# Mutating a minibinder against a bacterial HicB family protein

The target is a bacterial HicB family protein.

Target sequence: MKDFLEYKDYLGSVHFNADDEIFYGKIECIDDLISFEGNTVNDLKTAFIEAVEDYIELCKEAGKPAEKSYKGSFNIRISPAIHKKAKRQAIMQGISLNQFIQQAVEQAVTYNARQI

Starting binder sequence: MSRKRLIIYNKGNRYLARFFIDGEPRASQLSLKSPKIKISREMLRRHKFKLDDELEVILPNGEKKRVRVSEFEIR

Co-folded model of the target and the binder:
Amino acid sequence: MKDFLEYKDYLGSVHFNADDEIFYGKIECIDDLISFEGNTVNDLKTAFIEAVEDYIELCKEAGKPAEKSYKGSFNIRISPAIHKKAKRQAIMQGISLNQFIQQAVEQAVTYNARQI
Amino acid sequence: MSRKRLIIYNKGNRYLARFFIDGEPRASQLSLKSPKIKISREMLRRHKFKLDDELEVILPNGEKKRVRVSEFEIR
């Protein structure tokens, strides 16, 4: 089940506000807070596309990149059992835990990109 | 005191609201409804808006007015 929109490599969240009876969302994985809304699913999709196009133009006019900057460092929380297994595998392969995790994430994102 | 502006554009069948902090665009909303703009709690937190802060609001016809953050509907 998908609860997101996609256009020009941007993702948009999809929500419904029952009090206002409106569909709404925001563009994900960007530095700015860009939201859009519509009374129907088709209106929401149109608003998302227009929000993406407006954001691209806004970033061009402001001279800034249109995507979030990622530094490649982050914190994760995994189960103790998986942590132990990952550490053992890193040792057996002669690499650091960080290297093992990087390889695993790289494989997962490469596989998922081919499936999309 | 940081300068906060809200510029509302009429795109024909949609309204675009852009929020500026010290001349930098920091948020926007694209809506098919009327130009009643709501401020998200995330925007308040991210940019440290206080309820008694004022925004310079620029309407599509060019009219300017000052509106206190507390006068907006907060989401």

All structures and binding effects described here are predicted by computation rather than measured in a laboratory.

## Mutant 1

The binder mutant Arg14Glu + Leu32Glu is predicted to bind more weakly than its parent, the starting design. In the parent, Arg14 forms a salt bridge with target Glu50, and Leu32 rests against target Asp43. The mutant cannot be placed reliably, plausibly because both mutations put negative charge beside acidic target residues.

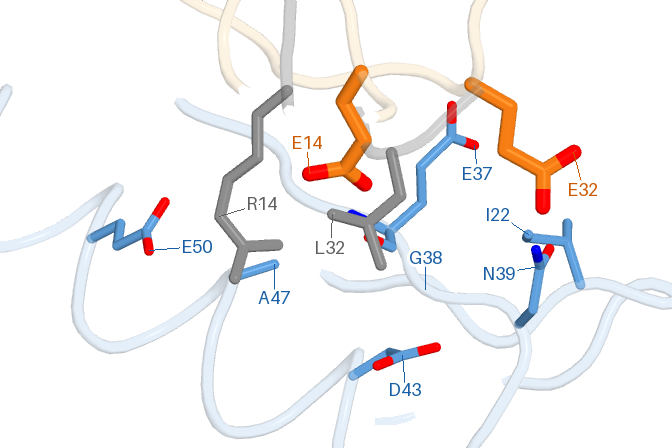
Arg14Glu + Leu32Glu overlaid on the parent's pose, with old side chains gray, new ones orange, and target residues, including Asp43 and Glu50, blue. Only one of the repeated predictions is pictured each time, with dashes for its possible hydrogen bonds; a bond that most other predictions lack is treated as absent in the text.

## Mutant 2

Arg26Tyr + Gln29Trp is level with the parent by the score and is not kept. Where Gln29 only grazed target Ser35, tryptophan covers target Phe36, Glu50, Ala51 and Asp54. However, binder positions 26 and 28 lose their backbone hydrogen bonds to the target strand, so added packing may merely offset lost strand pairing.

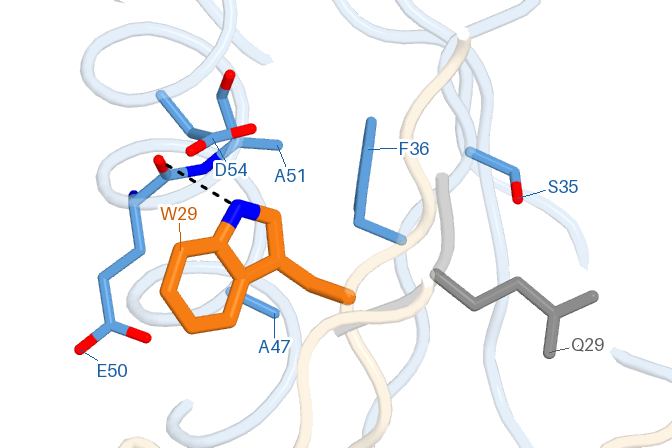
Gln29Trp near target Phe36, Glu50, Ala51 and Asp54, with the parent overlaid on the new pose.

## Mutant 3

Arg14Ala leaves predicted binding about the same, and the parent stays. Alanine gives up the salt bridge to target Glu50 and finds no lasting contact, so that bridge appears dispensable here.

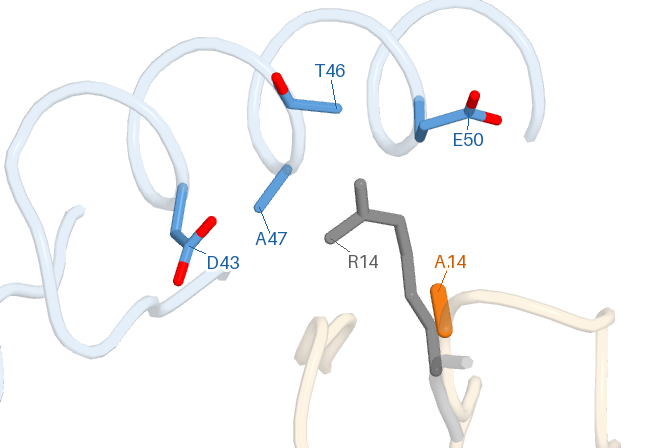
Arg14Ala beside target Asp43, Thr46, Ala47 and Glu50.

## Mutant 4

Arg26Glu is about as likely to bind as the parent, by the model, and is set aside. Glutamate keeps the hydrogen bond to target Leu33, which uses only backbone atoms and can therefore survive a charge reversal. Binder Leu30 loses its own backbone bonds without evident cost.

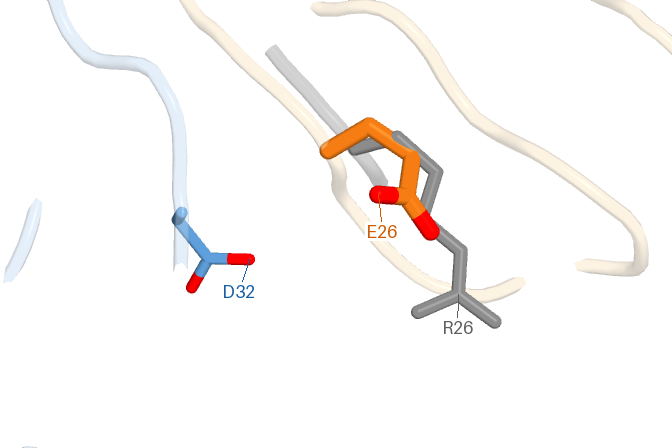
Arg26Glu beside target Asp32.

## Mutant 5

Arg14Tyr + Ser28Val is inferior by the score. Tyrosine cannot reproduce the salt bridge to target Glu50, while valine adds a nonpolar branch where the binder's backbone pairs with target Leu33 and Ser35. Since alanine is tolerated at position 14, added bulk is a likelier cause than lost charge, but no dependable structure shows which mutation matters.

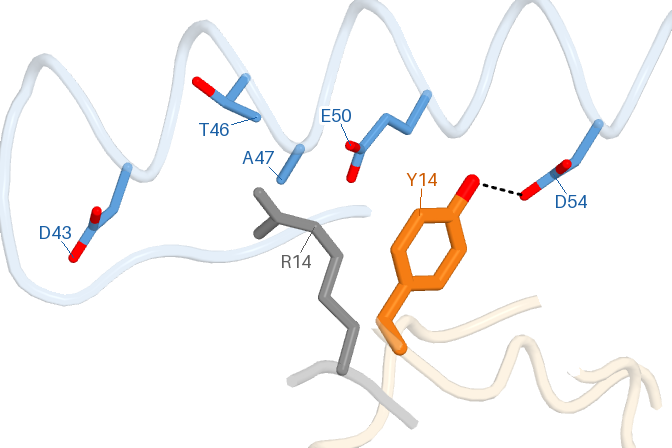
Arg14Tyr near target Asp43, Glu50 and Asp54.

## Mutant 6

By the model, Arg14Lys + Pro25Asp is less likely to bind. Lysine preserves the positive charge that faced target Glu50, whereas aspartate replaces a proline ring lying against target Leu58. A charge beside that hydrophobic residue may be unfavorable, although the complex is too uncertain to confirm this.

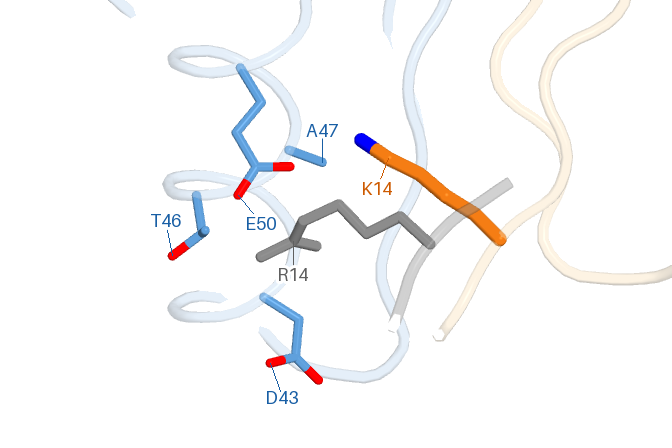
Arg14Lys overlaid on the parent's pose, near target Asp43 and Glu50.

## Mutant 7

Arg14Glu + Ser28Leu is predicted to bind more weakly. No reliable binding arrangement emerges. Glutamate may repel target Glu50, which arginine attracted, and leucine may crowd the pairing with target Leu33 and Ser35.

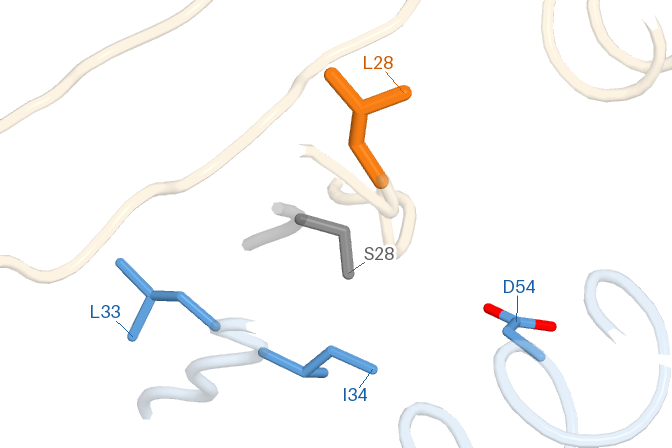
Ser28Leu near target Leu33, Ile34 and Asp54.

## Mutant 8

Pro25Lys + Leu30Gln is comparable to the parent by the score and is not adopted. The binder shifts: position 25 leaves target Leu58, and position 30 loses both its backbone bonds and its packing against target Ala47, Glu50 and Ala51. New links from binder Arg14 and Arg18 to target Asp54 may compensate, but the contacts do not fully explain this tolerance.

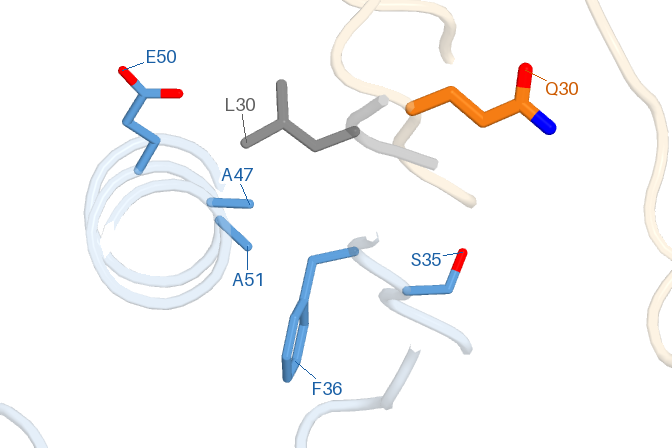
Leu30Gln near target Ser35, Ala47, Glu50 and Ala51.

## Mutant 9

Leu32Pro + Ser40His is predicted to bind far more tightly and becomes the parent. Whereas leucine touched target Asp43, proline settles against target Ile22, Glu37 and Asn39, and its rigid ring may steady the binder strand. Histidine hydrogen-bonds to target Ser35, where serine only brushed target Leu33. Binder Arg14 also gains a salt bridge and a hydrogen bond with target Asp43. This comparison cannot divide the credit between the mutations.

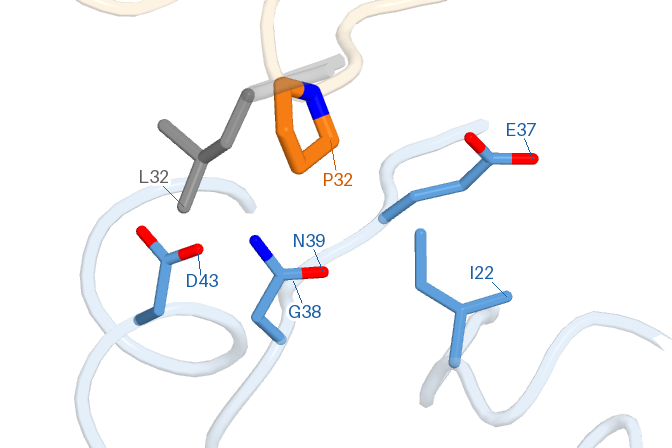
Leu32Pro among target Ile22, Glu37, Asn39 and Asp43.

## Mutant 10

Leu30Ile roughly ties with the new parent by the score, so leucine stays. Isoleucine loses contact with target Phe36 but retains the backbone bonds to target Ser35 and Glu37 and the packing on the target helix, as befits a similarly sized hydrophobic residue.

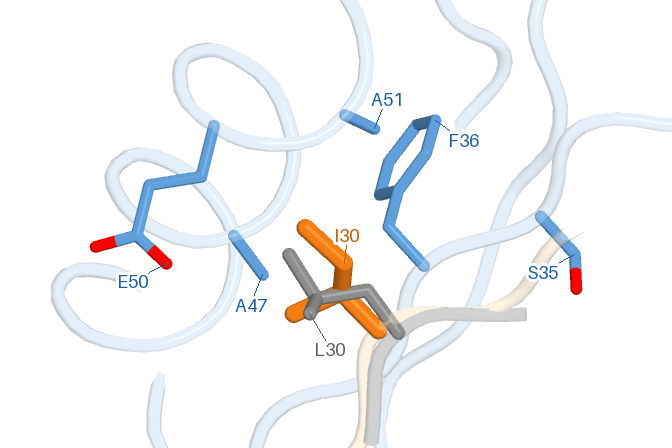
Leu30Ile near target Phe36, Ala47, Glu50 and Ala51.

## Mutant 11

Leu16Phe + Arg75Leu is far less likely to bind, by the model. In the parent, Leu16 lies against target Asp54, and Arg75 forms salt bridges with target Asp20 and Glu37. Leucine cannot supply those bridges, and phenylalanine may be too bulky. Either could explain why the mutant has no well-defined position on the target.

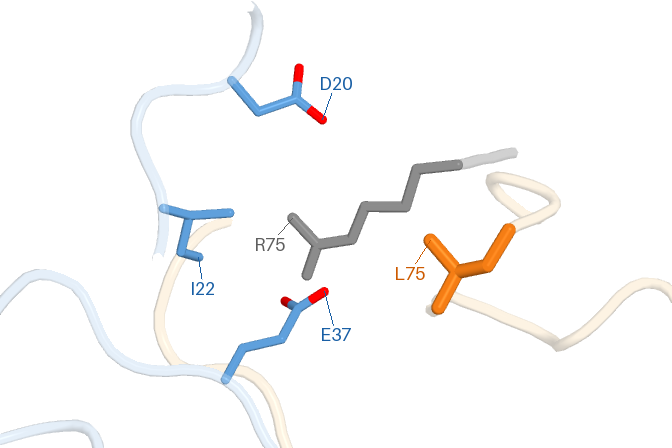
Arg75Leu beside target Asp20, Ile22 and Glu37.

## Mutant 12

Pro25Asp + Leu30Phe is inferior by the score. Phenylalanine keeps leucine's backbone bonds and reaches target Asp54, while binder Leu16 loses that contact. Aspartate forfeits proline's packing against target Leu58 and Ala62. Both mutants containing Asp25 fare worse, unlike the one with Lys25, which casts suspicion on the negative charge without isolating it.

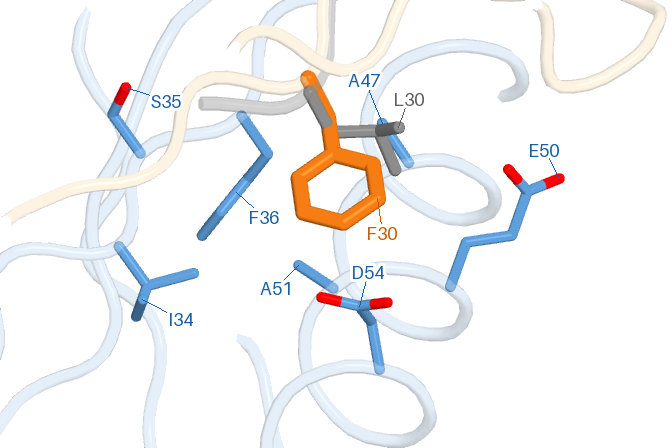
Leu30Phe near target Phe36, Glu50, Ala51 and Asp54.

## Mutant 13

Ser28Arg is predicted to bind far more weakly. Arginine retains serine's backbone bonds, adds a salt bridge to target Asp32 and contacts target Ile34 and Leu58. Meanwhile, salt bridges from binder Arg18 to target Glu61 and from binder Glu42 to target Lys26 disappear. Accommodating the long side chain may strain the interface, although the contacts alone do not explain so large a decline.

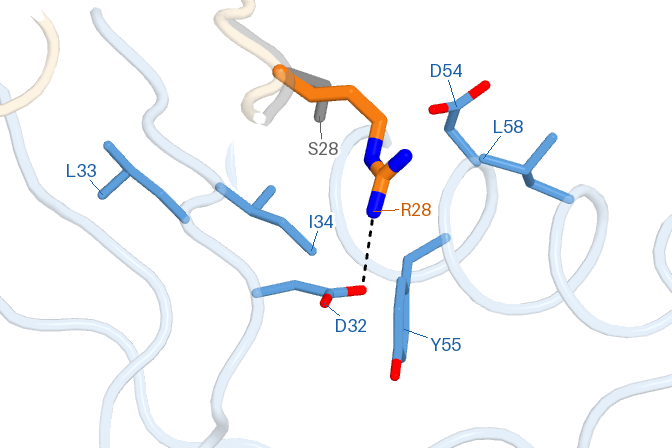
Ser28Arg among target Asp32, Ile34 and Leu58.

## Mutant 14

Ser28Thr + His40Ser is superior by the score and becomes the parent. Threonine preserves the backbone pairing with target Leu33 and Ser35, and its small, branched side chain generally favors strands. Restoring binder Ser40 removes histidine's hydrogen bond to target Ser35. Histidine is thus unnecessary here, which suggests that Pro32 contributed much of the gain in mutant 9.

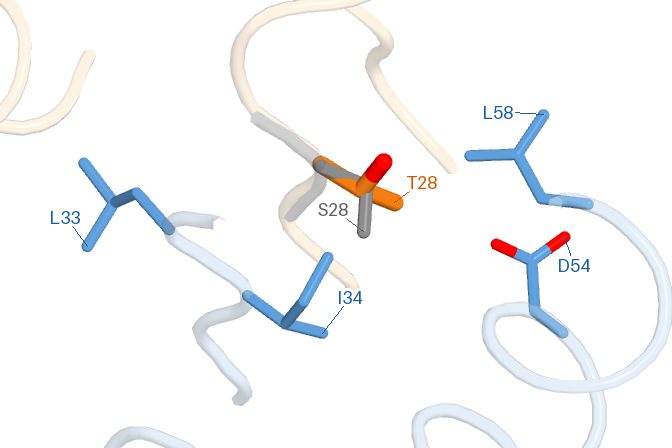
Ser28Thr near target Leu33, Ile34, Asp54 and Leu58.

## Mutant 15

With Leu30Met + Ser31Glu, binding is less likely, by the model. Methionine keeps leucine's contacts and adds target Ala47. Glutamate, however, brings a negative charge against target Glu37, where serine was neutral, making repulsion the more plausible cause.

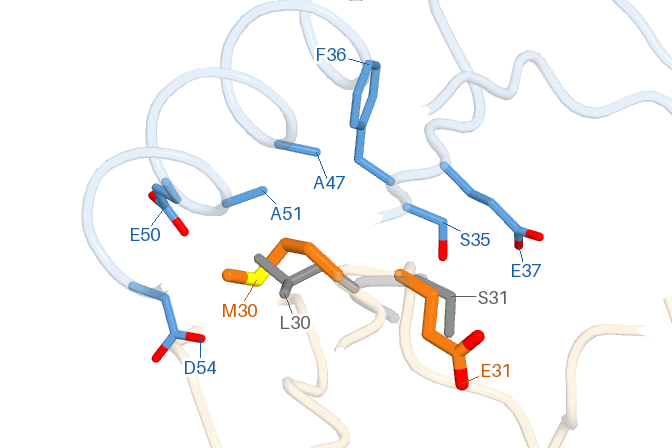
Leu30Met + Ser31Glu near target Phe36, Glu37, Ala47 and Glu50.

## Mutant 16

Gln29Met is predicted to bind more tightly and is kept. Glutamine hydrogen-bonded to target Ser35, whereas methionine only skims it, and binder Met43 loses contact with target Leu33. These losses do not explain the gain. Possibly methionine is easier to shield from water than a polar amide.

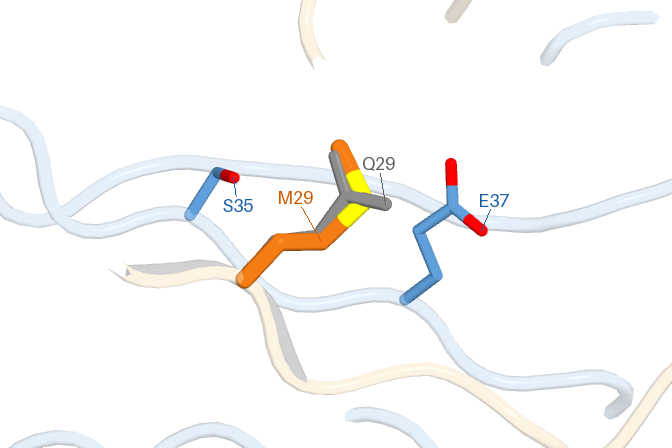
Gln29Met beside target Ser35 and Glu37.

## What the target wants from a binder

The best design is mutant 16, which carries Ser28Thr + Gln29Met + Leu32Pro. It is far superior to the start by the score, and its interface is predicted with confidence.

Final binder sequence: MSRKRLIIYNKGNRYLARFFIDGEPRATMLSPKSPKIKISREMLRRHKFKLDDELEVILPNGEKKRVRVSEFEIR

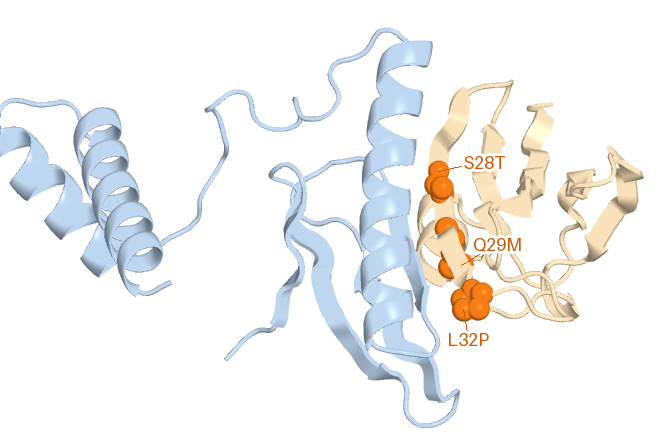
The final complex, with the target pale blue, the binder pale orange and side chains that differ from the start as orange spheres.

The predictions favor a binder strand whose positions 28 and 30 pair through the backbone with target Leu33, Ser35 and Glu37. Along this binder strand, they favor a small polar residue at 28, methionine over glutamine at 29, leucine or isoleucine at 30 facing the target helix, neutral serine at 31, and proline at 32 against target Ile22.

Around the strand, the modelled interface answers an acidic surface with positive charge. Binder Arg14 meets target Asp43 and Glu50, binder Arg18 meets target Asp54, and binder Arg75 meets target Asp20 and Glu37, although alanine can replace Arg14 in the starting design. Binder Leu16 and Pro25 add packing along the target helix.

The clearest binder mutation to avoid is Ser28Arg. Double mutants also argue, less directly, against valine or leucine at 28, acidic residues at 14, 25, 31 and 32, and removing Arg75 while enlarging Leu16. Overall, the predictions favor side chains of suitable size and charge over those that simply add contacts.